User: The target is a cytidine deaminase from Thermaceae: MPETPQDVLELLQTLLQRAYAPYSRYSVAAVVRSKSGRLYGGVNVENAAYPLSRCAEQSAVLQMVSAGEREIAEVWVMSRGQRPATPCGGCRQVLIEFAPPSLPVHCLSSEGTALHITLGELLPYSFTRSYLEED

The starting binder is this nanobody: QVKLQESGGGLVQPGGSLRLSCASSVPISILLVNGWYRQAPGKQRELVAGIDDYDITNYADSVKGRFTISRDDAKNTVFLQMNSLTTEDTAVYYCNAIFLEEGAYNIYWGQGTQVTVSS

Computed backbone of the complex, before any changes:
């Protein structure tokens, strides 16, 4: 069973306090490790116009890409509460743009429960690039 | 590059006290989080105490009420005051820091200081 590094857990818990979720009160933090080993973080940022809200995973990926990196090696997502939330469908799509299906995705709750899964296991029911190419 | 150096470890009898220091090569006011971790022989490294840039602290259950983390910006140092020590507190103690640099979070570790609690 994969163990989350203690320093990543500390970073996730710190970021979780900074999420902007005034409408849902559902805070999420994410950390991506790039292929080079650097850590990028993000939190969900809600908008009163809900379609403009951004998930924590996308926020972390935007930081990574802005820093000049385009390859994800590992992802952690922490949600406040008792049950880990998996990335939503849009966030899964953001991740697959920069990662293979073998990408480890660690879904954690702030209260210590965990789900460890690959991106490919999350995507069997999601839109993919190959679907577009097969029109 | 952030460098961290721990000091203040040593041999102490049960019930005694020690104060660990973690000196930083950069101002501690710019660090996001400072933490103290420990690792006993044959065990995994565990968080003992943390303090963030808003002075919010957290502690492992095993040390609550006995240990206190604090920061001194003027001395550029993070402290861990350890009271009512028991043999279960014997470990190498490491400080760390998390710092946001050029869009990425970097995590820095000190070299560790040995604390031995024995009668």
């Amino acid at each position: 069973m994969p163990e989350t590094p203690q320093d990543v857990l500390e970073l996730l818990q710190t970021l979780l306090q900074r999420a902007y979720a005034p409408y849902s009160r559902y805070s999420v933090a994410a950390v991506v490790r790039s292929k080079s080993g650097r850590l990028y973080g993000g939190v969900n940022v809600e908008n009163a116009a809900y379609p403009l809200s951004r998930c924590a995973e996308q926020s972390a990926v935007l930081q990574m890409v802005s820093a000049g990196e385009r390859e994800i090696a590992e992802v952690w997502v922490m949600s406040r509460g008792q049950r880990p939330a998996t990335p939503c469908g849009g966030c899964r799509q953001v991740l697959i743009e920069f990662a293979p299906p073998s990408l480890p995705v660690h879904c954690l709750s702030s209260e210590g429960t965990a789900l460890h899964i690959t991106l490919g296991e999350l995507l069997p029911y999601s839109f993919t690039r190959s679907y577009l190419e097969e029109d | 590059q952030v460098k961290l150096q721990e000091s203040g470890g040593g041999l102490v009898q049960p019930g005694g006290s020690l104060r660990l220091s973690c000196a930083s090569s950069v101002p501690i006011s710019i660090l996001l989080v400072n933490g103290w971790y420990r690792q006993a022989p044959g065990k995994q490294r565990e968080l003992v105490a943390g303090i963030d840039d808003y002075d919010i602290t957290n502690y492992a259950d095993s040390v609550k009420g006995r240990f206190t983390i604090s920061r001194d910006d003027a001395k550029n140092t993070v402290f861990l005051q350890m009271n009512s020590l028991t043999t279960e507190d014997t470990a190498v103690y490491y400080c760390n820091a998390i710092f946001l640099e050029e869009g990425a979070y970097n995590i820095y570790w000190g070299q560790g200081t040995q604390v031995t609690v024995s009668s």

How does it sit on the target?

Reply: The prediction finds no reliable placement for it. All structures and effects on binding here are computed, not measured. Residues are numbered sequentially along each chain, not by an antibody scheme.

User: What does I98V+Y105F do in the binder's CDR3?

Reply: This candidate underperforms the start in silico. It removes a methyl group and a hydroxyl, but neither design settles into a pose, so contacts cannot explain the difference.

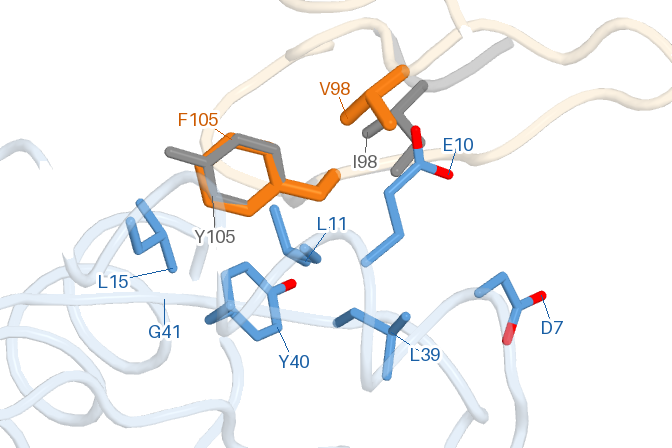
I98V+Y105F near target D7, L11 and Y40, with old side chains gray, new ones orange and target residues blue. Only one of the repeated predictions is pictured each time, with dashes for its possible hydrogen bonds; some don't hold up in repeat predictions, and the text doesn't count them.

User: And I107N, in the same loop?

Reply: The modelled interaction gets weaker. A hydrophobic side chain becomes a polar amide, and the placement stays too uncertain to say why that hurts. The start remains the running best.

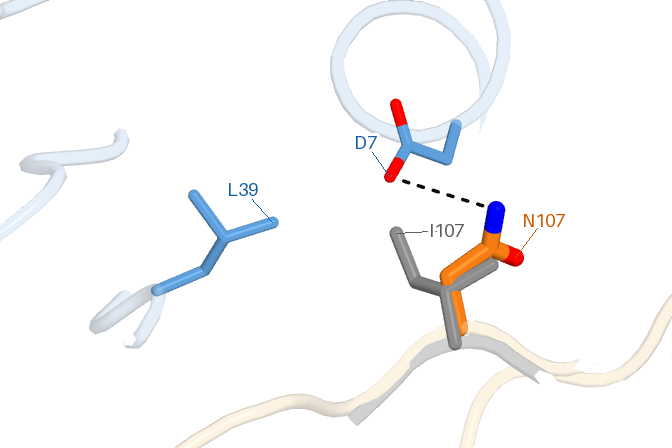
I107N with target D7 and L39.

User: What about L32F in CDR1?

Reply: The modelled interface improves, and this becomes the running best. A defined pose emerges, with binder F32 against target L11, T14, L15 and R18. The broad ring probably covers this largely nonpolar helix surface better than leucine can.

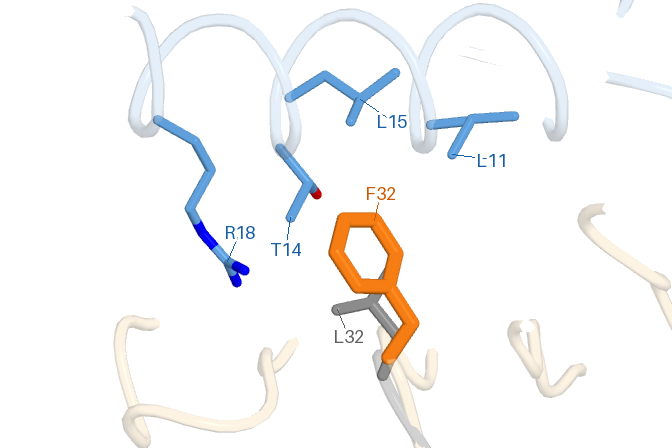
L32F with target L11, T14, L15 and R18.

User: How does F32E+D53Q fare?

Reply: It is predicted to bind more weakly than the running best, and the pose becomes uncertain. Glutamate puts a charge where the ring meets the target's leucines, while neutral glutamine cannot keep the salt bridge from binder D53, in CDR2, to target R18. Either could be responsible.

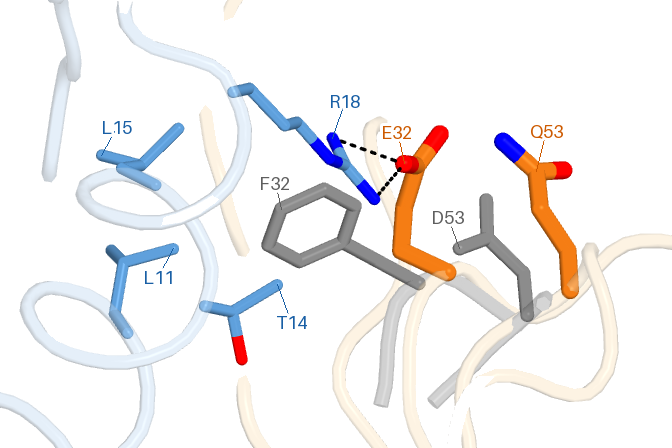
F32E+D53Q with target L11, T14, L15 and R18.

User: What happens with D52P+Y105W?

Reply: The modelled interface deteriorates sharply, leaving no dependable pose. In the running best, binder D52 also pairs with target R18. Binder Y105 lies against target L11, Y40 and G41, and its backbone hydrogen-bonds to that of target L39. Proline removes the charge and tryptophan may be too bulky, but their effects cannot be separated.

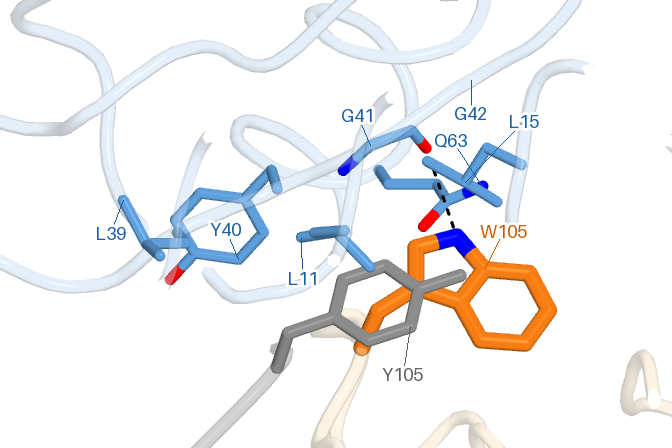
Y105W with target L11, L39, Y40 and G41.

User: And G103F+I107S in CDR3?

Reply: This candidate outperforms the running best in silico and replaces it. Binder G103 only grazes the target, whereas F103 rests against target Y40, S66 and A67. Binder S107 gives up isoleucine's contact with target L39 but hydrogen-bonds to target D7, a natural partner for a hydroxyl. Binder I98 also reaches that aspartate, while binder Y37 loses its hydrogen bond to target E10. Either mutation could supply the gain.

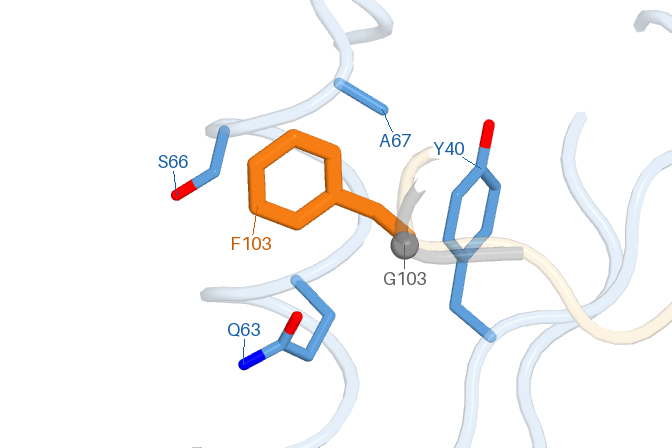
G103F with target Y40, Q63, S66 and A67.

User: What does E102R+Y105S do?

Reply: Predicted binding is far weaker, with no trustworthy placement. Binder E102 only brushes target R38 and A67, though an arginine there might repel R38. Serine strips away the binder Y105 ring that lies between the target's helix and strand, plausibly the larger loss.

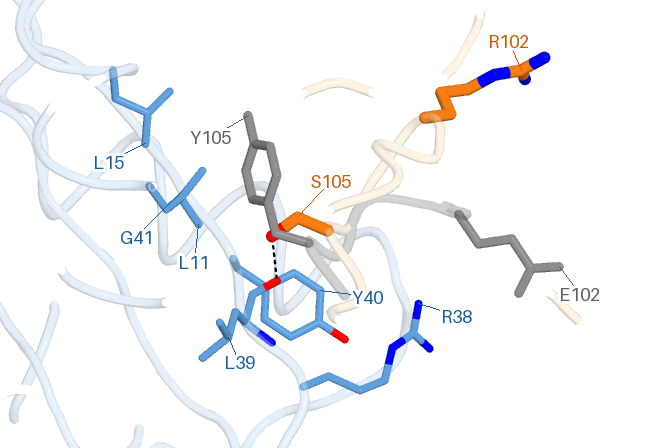
E102R+Y105S with target L11, R38, Y40 and G41.

User: What about E102N alone?

Reply: The modelled interaction is essentially unchanged, so the running best stays. Asparagine loses the faint contact with target R38 and still skims target A67, suggesting that the binder's negative charge here contributes little.

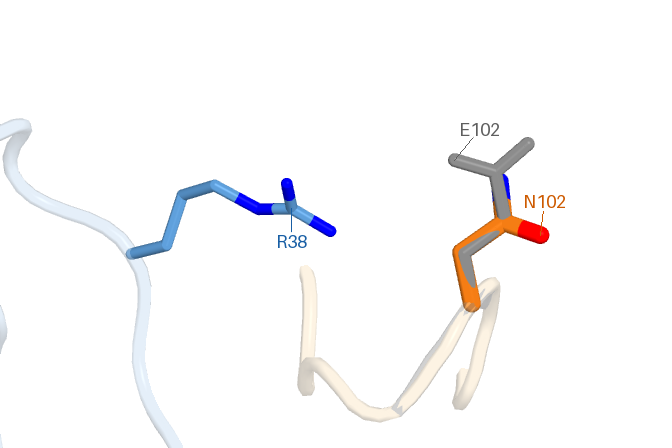
E102N with target R38.

User: How does V33T+S107Q compare?

Reply: It underperforms badly in silico. Binder residue 33, in CDR1, shifts its contact from target E10 to T14. Binder Q107 still touches target D7 but without the hydrogen bond, and binder I98 and W109 lose hold of that aspartate too. The longer side chain may crowd this spot, though V33T could share the blame.

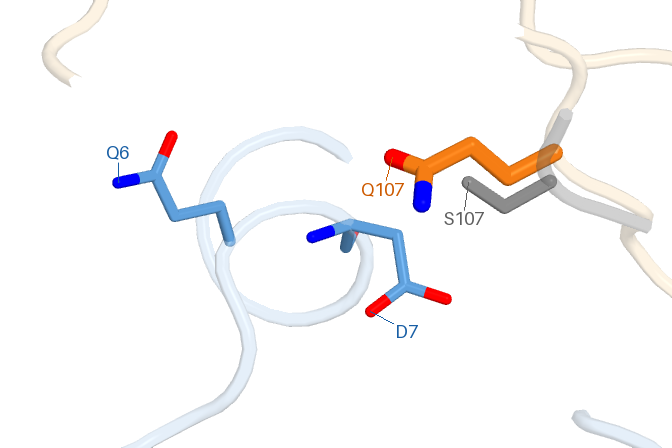
S107Q with target Q6 and D7.

User: And D52L+N96R?

Reply: The modelled interaction gets much weaker. Binder R96, in CDR3, trades a light touch on target D7 for a salt bridge with target E10, but binder L52 cannot keep the one with target R18. Binder Y54 also leaves R18, and binder R45 and Y105 lose contact with target Q6 and Y40, respectively. The new charge pair apparently cannot offset these losses.

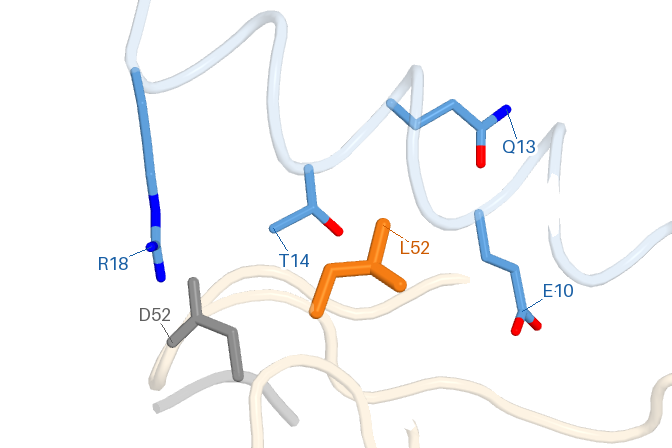
D52L with target E10, Q13, T14 and R18.

User: What does S107T do?

Reply: The modelled interface deteriorates. Threonine keeps the hydrogen bond to target D7, and binder Y37 and N96 gain bonds to target E10. However, binder I98 loses its contact with D7, binder W109 its hydrogen bond there, and binder Y105 its contact with target Y40. The extra methyl group seems to displace its neighbours.

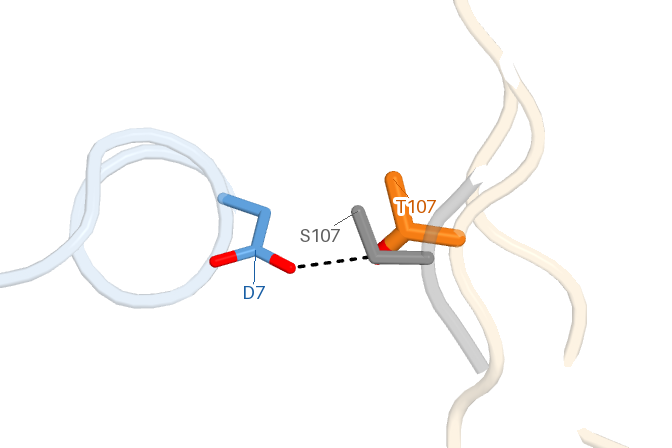
S107T with target D7.

User: What about G50L in CDR2?

Reply: It performs about the same in silico and is not carried forward. Leucine presses against target E10, which glycine hardly reaches, and binder Y37 and I98 gain contacts there too. There appears to be room, but nonpolar bulk beside a carboxylate may offer little.

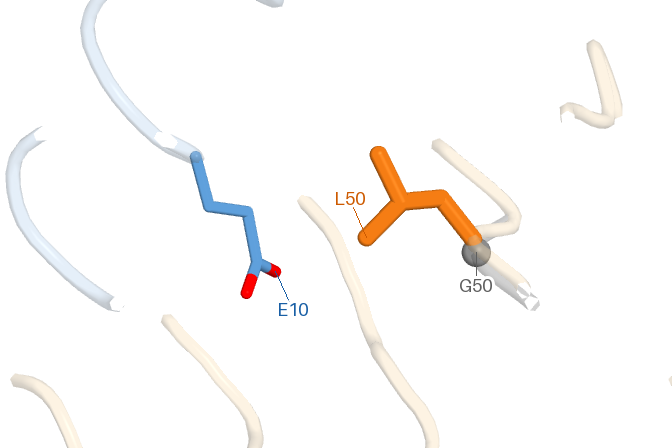
G50L with target E10.

User: How about D53H+F103K?

Reply: This candidate is predicted to bind more weakly. Binder H53 makes only glancing contact with target R18, where aspartate forms a salt bridge. Binder K103 keeps target S66 and A67 but loses Y40. The missing charge pair is a plausible cause, though neither mutation is isolated.

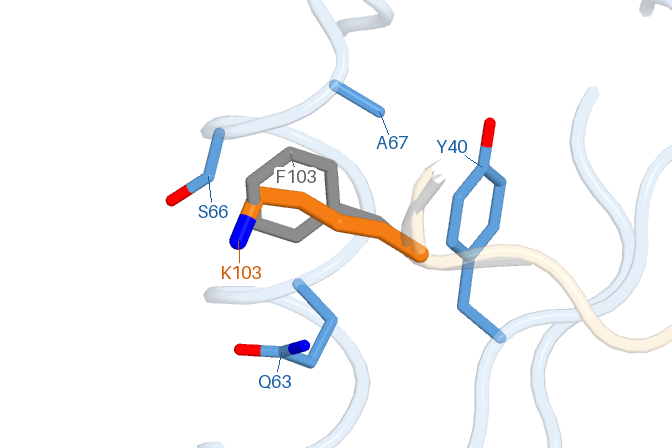
F103K with target Y40, Q63, S66 and A67.

User: And I28V+F103G?

Reply: The modelled interaction gets stronger, making this the running best. Binder residue 28, in CDR1, has no consistent target contact before or after. Restoring glycine at binder 103 leaves only faint contacts with target L39, Y40 and Q63, and hydrogen bonds from binder R45 to target Q6 and binder W109 to target D7 disappear. The contacts do not explain the gain, but the ring at 103 is evidently dispensable.

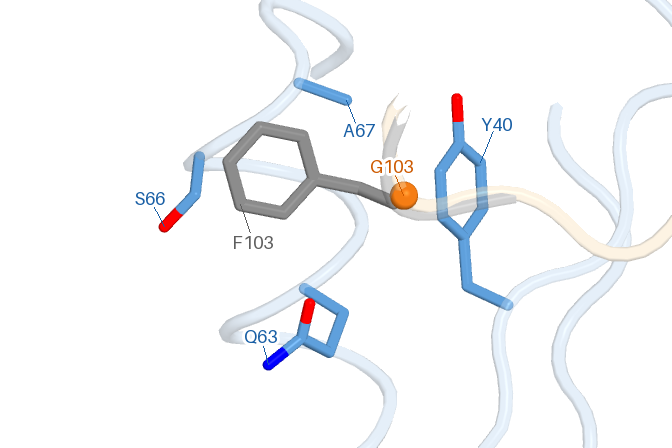
F103G with target Y40, Q63, S66 and A67.

User: What does Y54R+N58K do in CDR2?

Reply: Predicted binding holds about level, so the running best stays. Binder K58 turns a marginal contact with target E10 into a salt bridge, and binder Y37 and R45 gain hydrogen bonds to target Q6. Binder R54 lies against target R18 as tyrosine does, but brings like charges together. These effects may cancel.

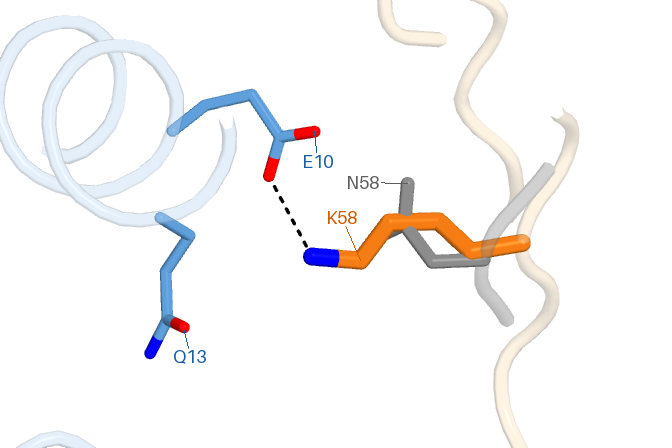
N58K with target E10 and Q13.

User: How does V33F+Y105F fare?

Reply: The modelled interface is about as good as before, and neither mutation is kept. Binder F33 meets target E10 as valine does. Binder F105 retains target L11, G41 and the backbone bond to L39 but loses Y40, while binder I98 slips off target D7. The tyrosine hydroxyl looks optional in this setting.

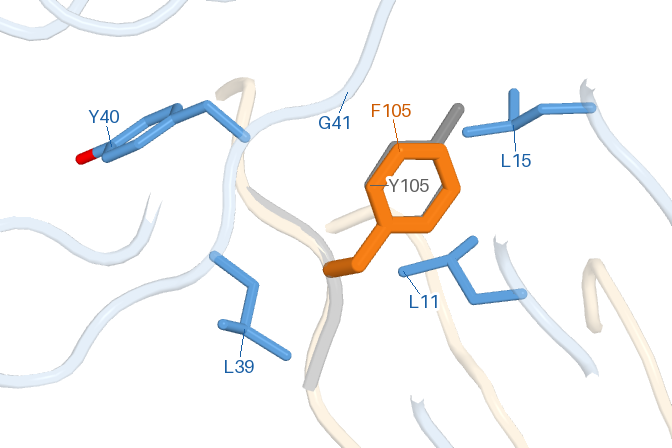
Y105F with target L11, L39, Y40 and G41.

User: And Y105I?

Reply: It is predicted to bind far more weakly, and the pose is no longer reliable. This lone mutation suggests that hydrophobicity is not enough. Branched isoleucine probably cannot mimic a flat ring lying against target L11, Y40 and G41.

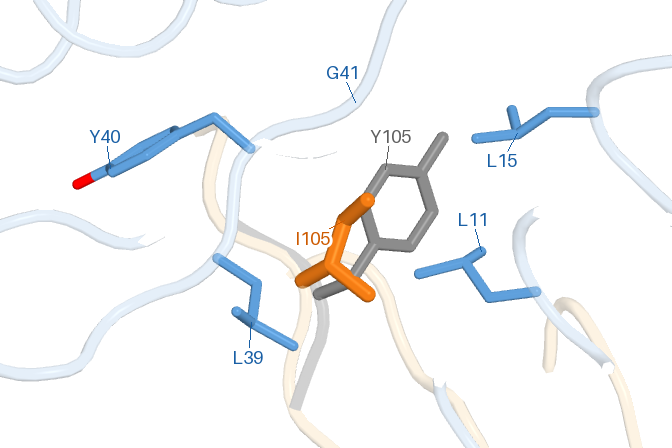
Y105I with target L11, L39, Y40 and G41.

User: What about I98N+Y105N?

Reply: The modelled interface deteriorates severely, and no clear placement survives. In the running best, binder I98 touches target D7 and L11, and binder Y105 also covers L11. Small polar amides would shield that leucine poorly, though each mutation's share is unknown.

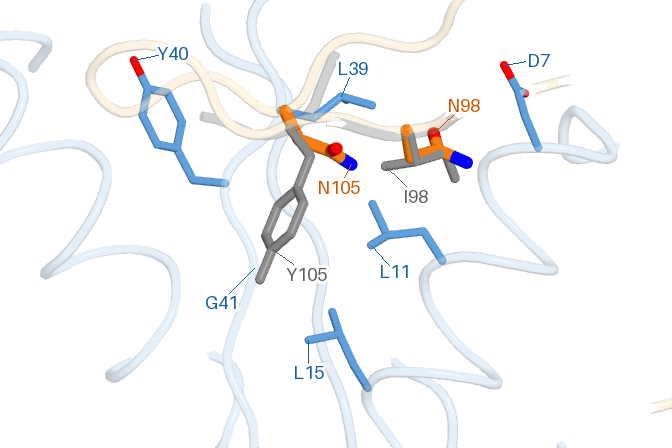
I98N+Y105N laid onto the earlier design's pose, with target D7, L11, L39 and Y40.

User: Which design is best overall?

Reply: The one carrying I28V+L32F+I107S. It far outperforms the start in silico, although its predicted interface is only moderately confident.

Its sequence is: QVKLQESGGGLVQPGGSLRLSCASSVPVSILFVNGWYRQAPGKQRELVAGIDDYDITNYADSVKGRFTISRDDAKNTVFLQMNSLTTEDTAVYYCNAIFLEEGAYNSYWGQGTQVTVSS

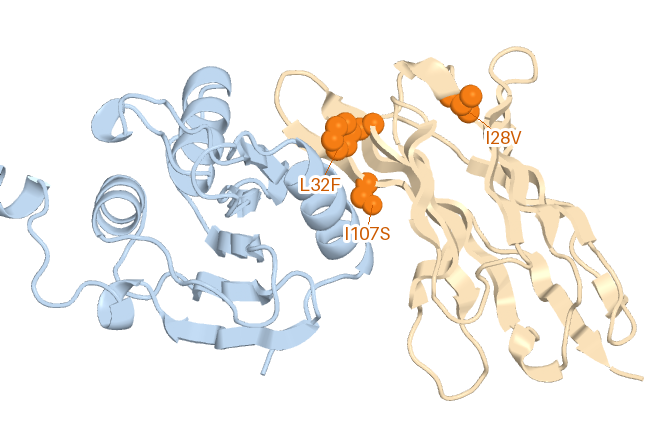
The whole final complex, with the target pale blue, the binder pale orange and side chains that differ from the start as orange spheres.

User: What does this target want from a binder?

Reply: The predictions favor covering the target's helix face from Q6 to R18 and the neighbouring strand from R38 to G41. Phenylalanine at binder 32 is the clearest gain, spanning target L11, T14, L15 and R18. Binder 105 favors tyrosine, with phenylalanine tolerated in one pairing, beside a backbone hydrogen bond to target L39.

Charged and polar partners flank this core. The predictions favor aspartates at binder 52 and 53 facing target R18, although these only change alongside other mutations. At binder 107, they favor a small serine hydrogen-bonding to target D7, with isoleucine at 98 and tryptophan at 109 close by. Binder V33 and framework L47 meet target E10, and framework Y37 meets target Q6.

The modelled results argue against losing the rings at binder 32 and 105, neutralizing those aspartates, or enlarging S107. Extra contact is no guarantee either: binder 103 needs no side chain, and candidates adding bulk or a salt bridge at target E10 bring no predicted gain.